The target was a DUF2325 domain-containing protein from Clostridia.

Target sequence: MSVVIIGGLDRMNSHYKNICKKHGCKSKVFTQPPANFQNQIGNPDLIVVFTKTVAHKMLDVATLKAQRTGTAIKYCHSSSSGALDEVLSEHLAC

Starting nanobody binder, numbered sequentially along the chain: EVQLQASGGGLVQAGGSLRLSCAASGRTPDFILMAWFRQAPGKEREFVTAILSNGSPISYTDSVKGRFTISRDNAKNTVYLEMNSLKPEDTAVYYCATISLGTTVRLDLAKDYAYWGQGTQVTVSS

Predicted complex (target, then binder):
Amino acid sequence: MSVVIIGGLDRMNSHYKNICKKHGCKSKVFTQPPANFQNQIGNPDLIVVFTKTVAHKMLDVATLKAQRTGTAIKYCHSSSSGALDEVLSEHLAC
Amino acid sequence: EVQLQASGGGLVQAGGSLRLSCAASGRTPDFILMAWFRQAPGKEREFVTAILSNGSPISYTDSVKGRFTISRDNAKNTVYLEMNSLKPEDTAVYYCATISLGTTVRLDLAKDYAYWGQGTQVTVSS
């Protein structure tokens, strides 16, 4: 399963990746908008957006991509390690 | 509790215009995204367009592209759908809807939206 994480705190980048790895997920983490962000998202199985700490451009691009490709998206209020862990546990337990 | 009130529908000749409004109320700010769906007689609800809380539209279904414009006024917690160059195939009940934070959604699937307005009828005569 592949997960794209969008937003959150720069210092948490490696923590988000480690949490995804703990759940057996491949991940890409974008805490800041890179060049060609639209293309770099790819076609993940899940997009997680941390709404409190996300740049407007990244929110827009991720949402548009999810709508156009039918990708599952989840908008999360908290960007903590615990919040991401819970999101992945809930999604994969299904 | 979240409540959505859609209004502004009516009967209009083909080529005419209407402006729909969706007023949102409630103490929970679950309005990261507001969407318009429509349901023509005998058909399932279909996604029309949506707008993010920052005022950015996310997409328009192909059949309305260039004719419909979504906007929002965050001070009034209201989303608008400007419908121009209306066609008889635009005849439907138009519903506004929003998602709940913390749920996984497919944005063009009506079943994934948590909160719905009662709808407003739009009828376009030829």

All structures and binding outcomes described here were computed predictions, and none was measured experimentally.

## Variant 1: positions 32 and 56

The binder received two mutations, Ile32 to Tyr in CDR1 and Ser56 to Val in CDR2. Ile32 had rested against target Thr51 and Tyr75, while Ser56 had hydrogen-bonded to target Asp60. When both were introduced, predicted affinity fell sharply. No reliable complex emerged, and the parent sequence was retained. Crowding by tyrosine or loss of the serine hydroxyl may have been responsible, but their effects could not be separated.

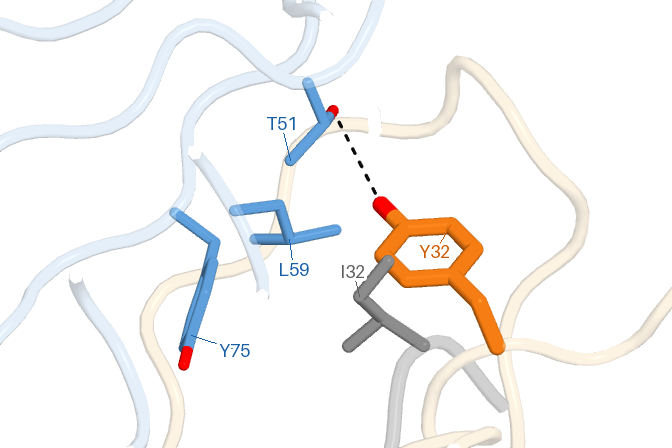
Ile32 to Tyr near target Thr51, Leu59 and Tyr75, with the old side chain gray, the new one orange and target residues blue. Throughout, dashed lines are the polar contacts of just the one model drawn; a bond that most other predictions lack is treated as absent in the text.

## Variant 2: position 107

Binder Leu107, a CDR3 residue lying against target Thr63, Gln67 and Ile73, was mutated to Tyr. Judged against the parent sequence, the variant's modelled hold was far looser, and it was discarded. The binder could not be placed with confidence, perhaps because this site between helix and strand could not accommodate a large ring.

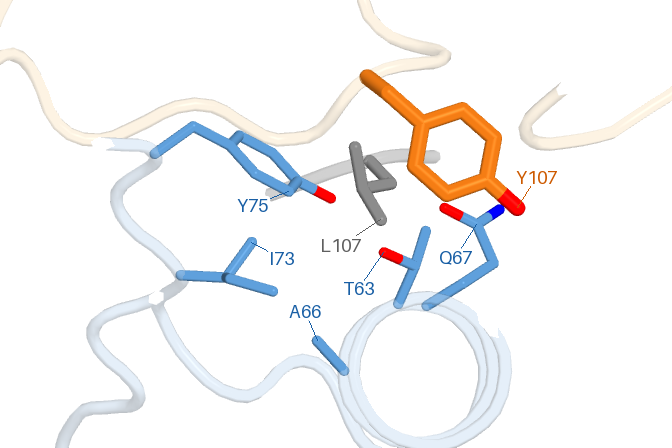
Leu107 to Tyr among target Thr63, Ala66, Gln67, Ile73 and Tyr75.

## Variant 3: position 52

In the binder's CDR2, Leu52 to Gln replaced a side chain touching target Leu59, Asp60 and Thr63. The variant was predicted to be about as able to bind as before and was not adopted. Glutamine still met Asp60 and Thr63 but not Leu59, and binder Ser56 lost its hydrogen bond to Asp60. This partly polar surface apparently tolerated an amide.

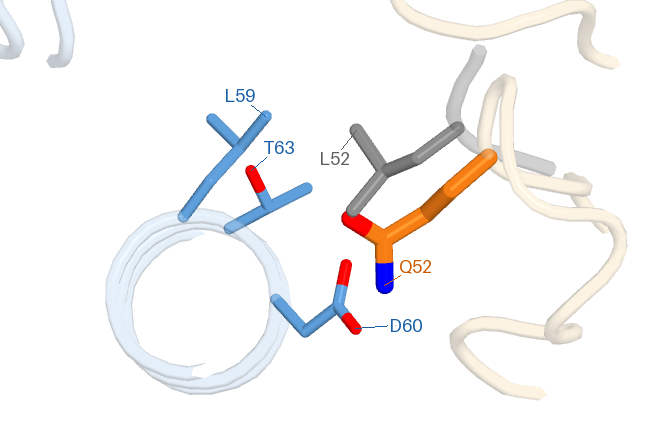
Leu52 to Gln beside target Leu59, Asp60 and Thr63.

## Variant 4: position 105

The mutation was Val105 to Ser in CDR3, where the binder's backbone hydrogen-bonded to that of target Ile73. Its computed effect was a much looser hold, and the parent sequence stood. No dependable pose was obtained. Valine is hydrophobic and favors extended backbones, so it may have supported pairing with the target strand in a way serine could not.

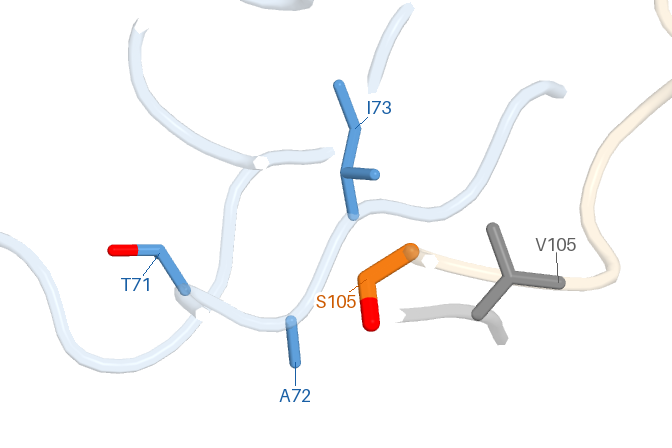
Val105 to Ser near target Thr71, Ala72 and Ile73.

## Variant 5: position 54

Binder Asn54, which touched target His56 and hydrogen-bonded to Asp60 from CDR2, was mutated to Leu. In essence, this moved predicted binding neither way, and Asn was kept. The pose shifted, with leucine meeting target His56 and Lys57 and bonding to Asp60 through its backbone. Binder Ser53 gained hydrogen bonds to target Asp60 while binder Ser56 and Ser59 lost theirs to the target, so gains and losses plausibly cancelled.

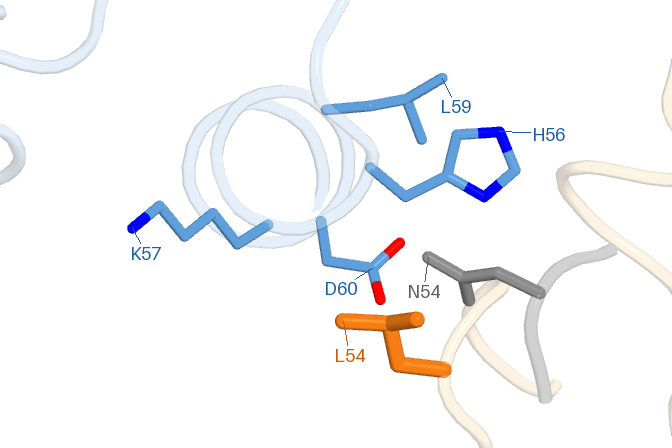
Asn54 to Leu with target His56, Lys57, Leu59 and Asp60.

## Variant 6: position 33

Leu33 to Thr altered a binder CDR1 residue that only grazed target Thr63 and Tyr75. With this mutation, the predicted verdict was severe impairment, and it was rejected. No credible complex was modelled. The sparse original contacts did not explain the loss, although leucine may have supported the binder's own loops.

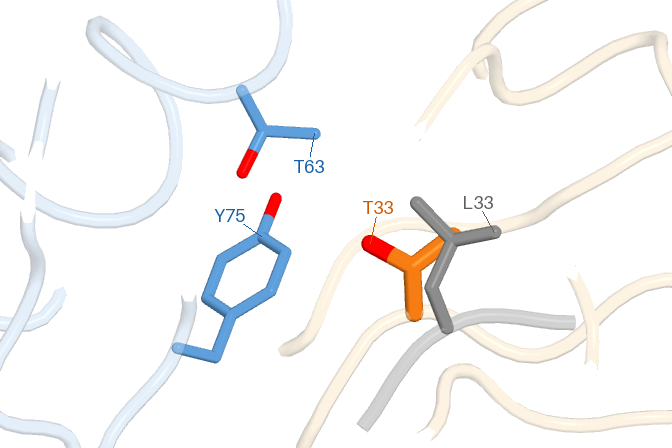
Leu33 to Thr near target Thr63 and Tyr75.

## Variant 7: position 105

Binder Val105, the backbone partner of target Ile73, was next mutated to Asp. When aspartate was put in, expected affinity dropped steeply, and valine remained. The binder's placement was uncertain. Aspartate is a poor strand former and costly to shield from water, either of which could have disrupted the pairing.

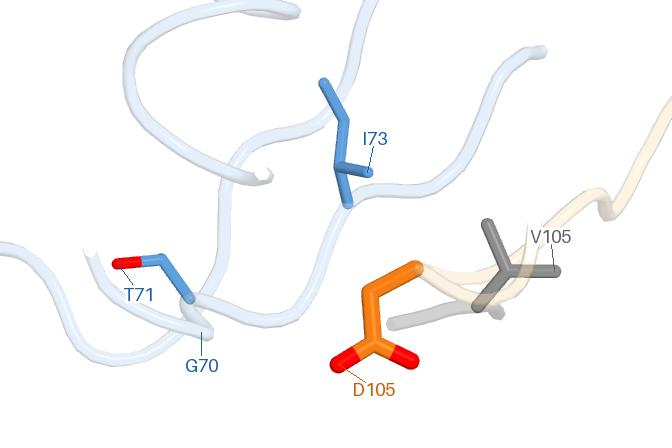
Val105 to Asp near target Gly70, Thr71 and Ile73.

## Variant 8: position 108

Asp108 to Asn changed a binder CDR3 residue in marginal contact with target Gln67. Compared with the parent sequence, the predicted hold was far firmer, and this variant became the new parent sequence. Asparagine settled against Gln67 and hydrogen-bonded to both its backbone and its side chain. An amide can donate hydrogen bonds where a carboxylate cannot, so the gain may have reflected these bonds, removal of the negative charge, or both.

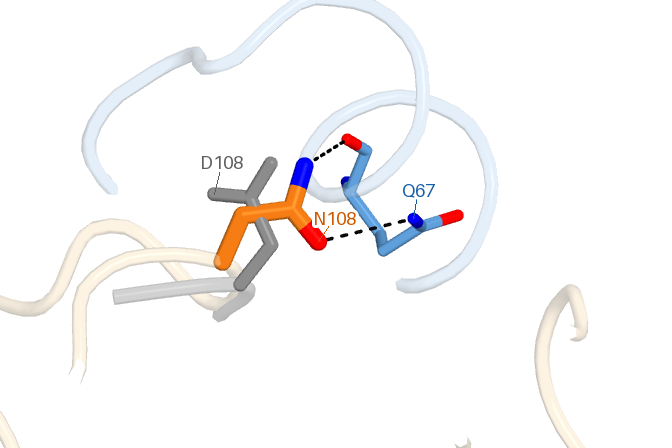
Asp108 to Asn beside target Gln67.

## Variant 9: position 105

Val105 to Ile added a carbon to the binder residue paired with target Ile73. The mutation was predicted to leave the binder less able to bind and was dropped. Isoleucine preserved that pairing and pressed against Ile73, but the backbone bond between binder Gly102 and target Tyr75 disappeared. Even modest extra bulk may have disturbed the loop's fit.

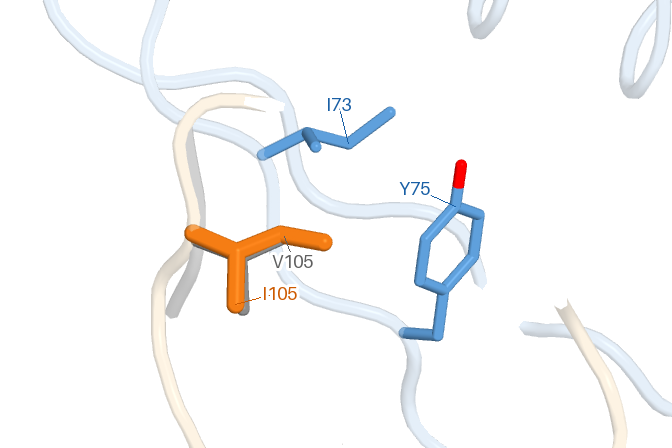
Val105 to Ile with target Ile73 and Tyr75.

## Variant 10: positions 56 and 101

The binder mutations were Ser56 to Glu and Leu101 to Gln. Ser56 had hydrogen-bonded to target Asp60, and Leu101 in CDR3 had brushed target His77. Their joint effect was a far looser modelled hold, and neither was kept. In a shifted pose, glutamate bonded to target His56 and touched Leu59, while glutamine found no lasting partner. Binder Leu52 and Asn54 lost contacts with target Asp60, possibly because it repelled the glutamate, although neither mutation was tested alone.

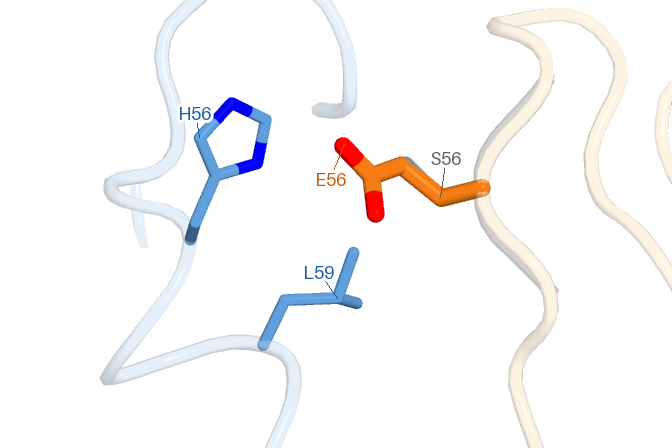
Ser56 to Glu near target His56 and Leu59, with the old binder superimposed on the new pose.

## Variant 11: position 106

Binder Arg106, which bonded to the backbone of target Gly70 and lay against Ala72, was mutated to Tyr. Overall, predicted binding hardly moved, and the parent sequence was retained. Tyrosine covered the target loop from Gly70 to Ala72, while binder Asn108 lost its contacts with target Gln67. Either the new packing compensated, or the benefit of Asn108 owed more to charge removal than to those contacts.

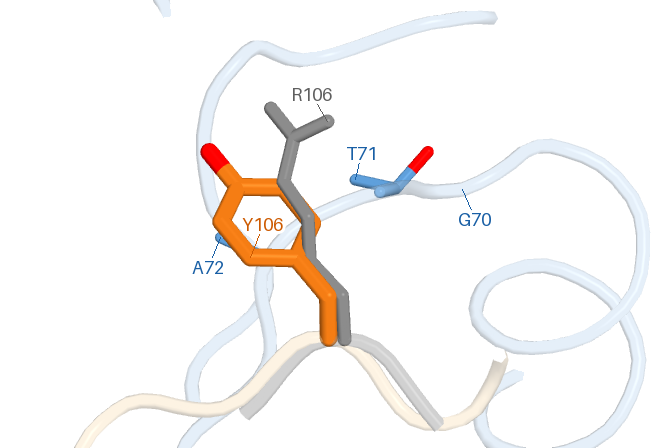
Arg106 to Tyr along target Gly70, Thr71 and Ala72.

## Variant 12: position 99

Ile99 to Met replaced a binder CDR3 side chain resting on target Tyr75. Once it was introduced, the computed verdict for binding was impairment, so isoleucine stayed. Methionine still reached Tyr75, but binder Ile32 lost contact with target Thr51. A flexible, unbranched chain may have supported this hydrophobic cluster less well.

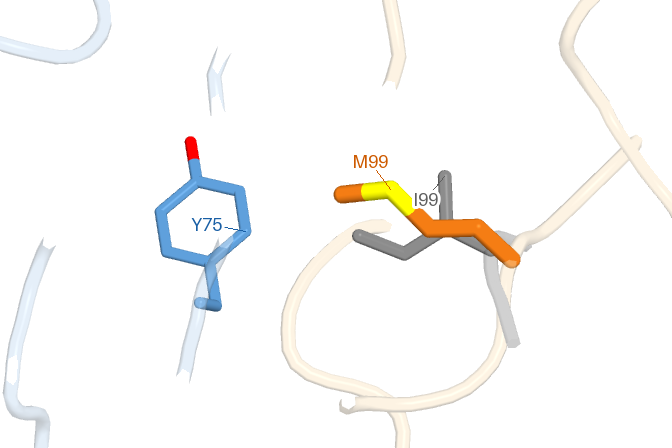
Ile99 to Met beside target Tyr75.

## Variant 13: position 54

Binder Asn54, hydrogen-bonded to target Asp60, was mutated to Arg. With arginine in place, predicted affinity rose, and the mutation joined Asn108 in the parent sequence. Arginine lay against target His56 and formed a salt bridge with Asp60. This charge pairing, unavailable to asparagine or leucine, probably outweighed the contacts lost at binder Ile32, Ser56 and Gly102.

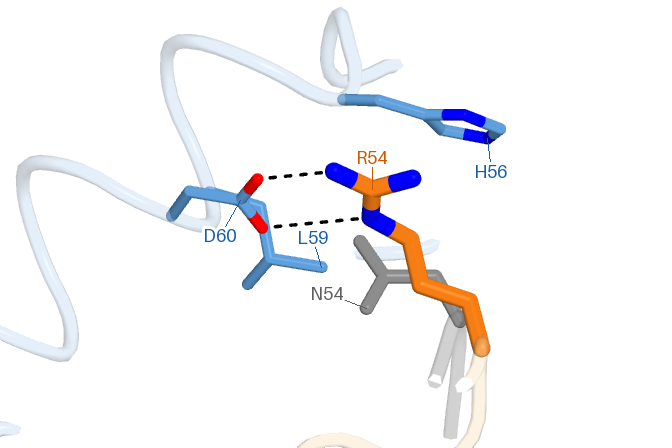
Asn54 to Arg with target His56, Leu59 and Asp60.

## Variant 14: positions 58 and 59

Ile58 to Leu and Ser59 to Gly were combined in the binder's CDR2. Ile58 had touched target Thr63 and Gln67, and Ser59 had hydrogen-bonded to the latter. Relative to the parent sequence, the modelled hold was firmer, and both mutations were carried forward. Leucine additionally reached target Leu64, glycine bonded to Gln67 through its backbone, and binder Asn108 regained hydrogen bonds to Gln67. A closer fit along the helix seemed likely, but neither mutation could be credited individually.

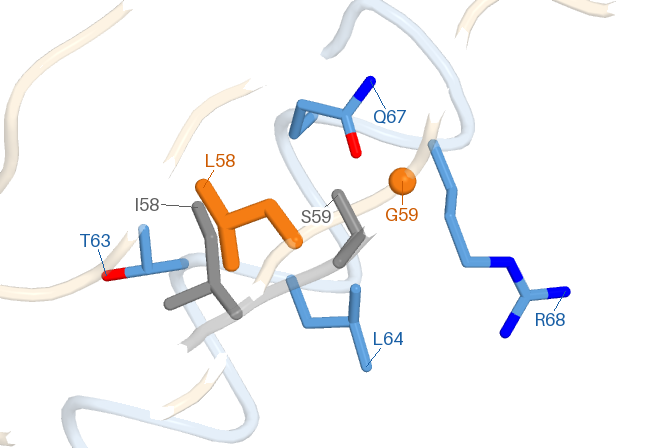
Ile58 to Leu and Ser59 to Gly near target Thr63, Leu64, Gln67 and Arg68.

## Variant 15: position 31

Phe31 to Ile affected a binder CDR1 residue with no persistent target contact. The variant was expected to bind about as well as the parent sequence and was not taken up. Isoleucine likewise found no stable partner, suggesting that this position contributed little to the interface.

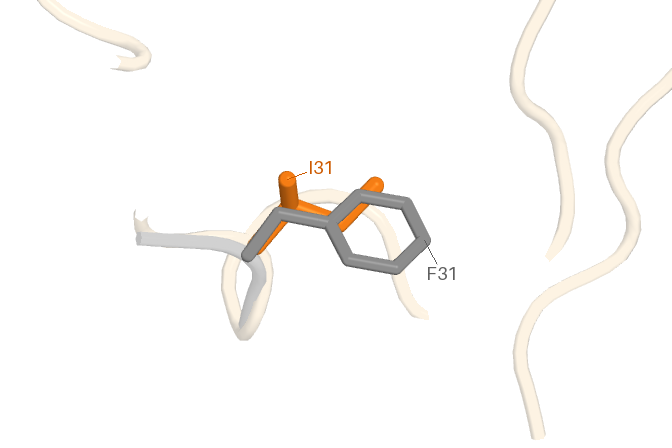
Phe31 to Ile, with no target residue near enough to be drawn.

## Variant 16: position 106

The change was Arg106 to Asn, at a binder position then resting against target Ala72. The computed hold was neither tighter nor looser, and arginine was retained. Asparagine instead touched target Gly70 and bonded to its backbone. This target loop seemed to accept quite different side chains.

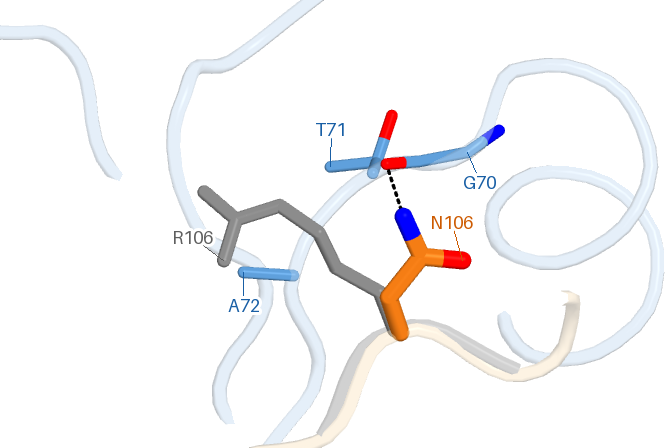
Arg106 to Asn along target Gly70, Thr71 and Ala72.

## Variant 17: position 99

Binder Ile99, still against target Tyr75, was mutated to Leu. On balance, predicted binding stayed level, and the parent sequence stood. Leucine only skimmed Tyr75, while binder Arg106 recovered its bond to the backbone of target Gly70. Since methionine had kept the Tyr75 contact yet fared worse, a branched shape may have mattered more than that contact alone.

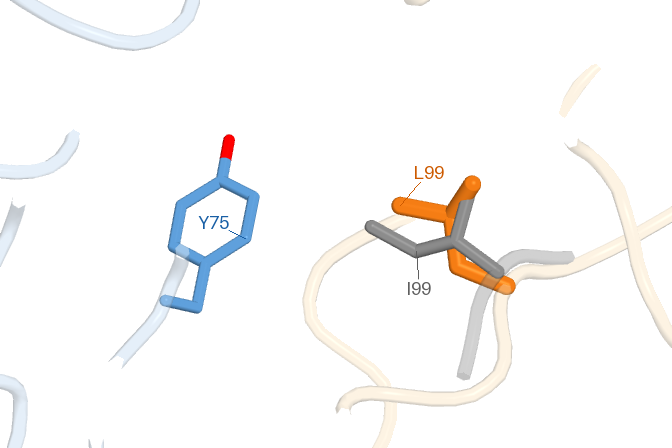
Ile99 to Leu beside target Tyr75.

## Variant 18: position 103

Thr103 to Lys altered a binder CDR3 residue in light contact with target Ile73 and Lys74. On its introduction, the predicted verdict was essentially no change, and it was not adopted. Lysine's contacts were equally slight, so its charge probably remained in solvent.

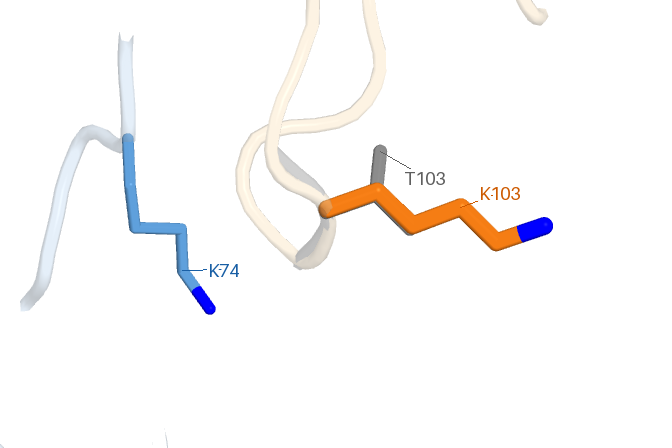
Thr103 to Lys near target Lys74.

## The final design and the target's preferences

The best design carried Asn54 to Arg, Ile58 to Leu, Ser59 to Gly and Asp108 to Asn. It was predicted to bind far better than the starting nanobody, with a confidently modelled interface.

Final sequence: EVQLQASGGGLVQAGGSLRLSCAASGRTPDFILMAWFRQAPGKEREFVTAILSRGSPLGYTDSVKGRFTISRDNAKNTVYLEMNSLKPEDTAVYYCATISLGTTVRLNLAKDYAYWGQGTQVTVSS

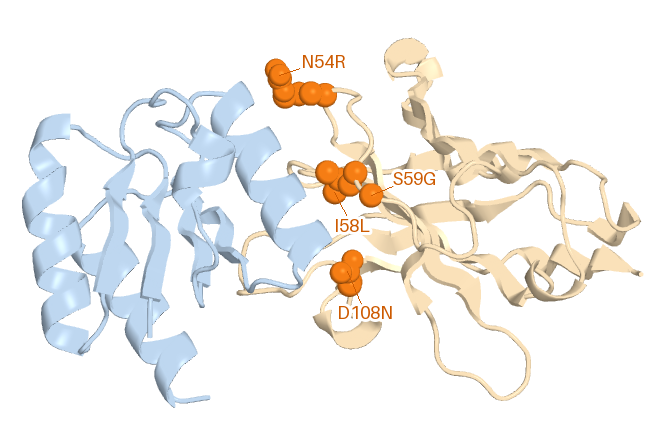
The final complex, with the target pale blue, the binder pale orange and side chains that differ from the start as orange spheres.

The predictions favored a binder that engaged both the target helix spanning His56 to Gln67 and the strand from Ile73 to Tyr75. Along the helix, they preferred a positive side chain at binder position 54, opposite target Asp60, and a neutral amide at binder position 108, beside target Gln67. Binder Leu58 and Gly59 were favored as a pair. At the strand, the small, branched, hydrophobic Val105 of the binder outperformed every replacement tried, and its aliphatic Leu107 bridged strand and helix. Target Tyr75 was met by hydrophobic binder residues 32, 99 and 101, with isoleucine or leucine serving equally at 99.

Within the binder, the predictions argued against acidic residues at 105 and 108, serine or extra bulk at 105, tyrosine at 107, methionine at 99 and threonine at 33. Tyr32 with Val56, and Glu56 with Gln101, were disfavored as pairs. Binder positions 31, 52, 103 and 106 tolerated the mutations tried, without any predicted gain in binding.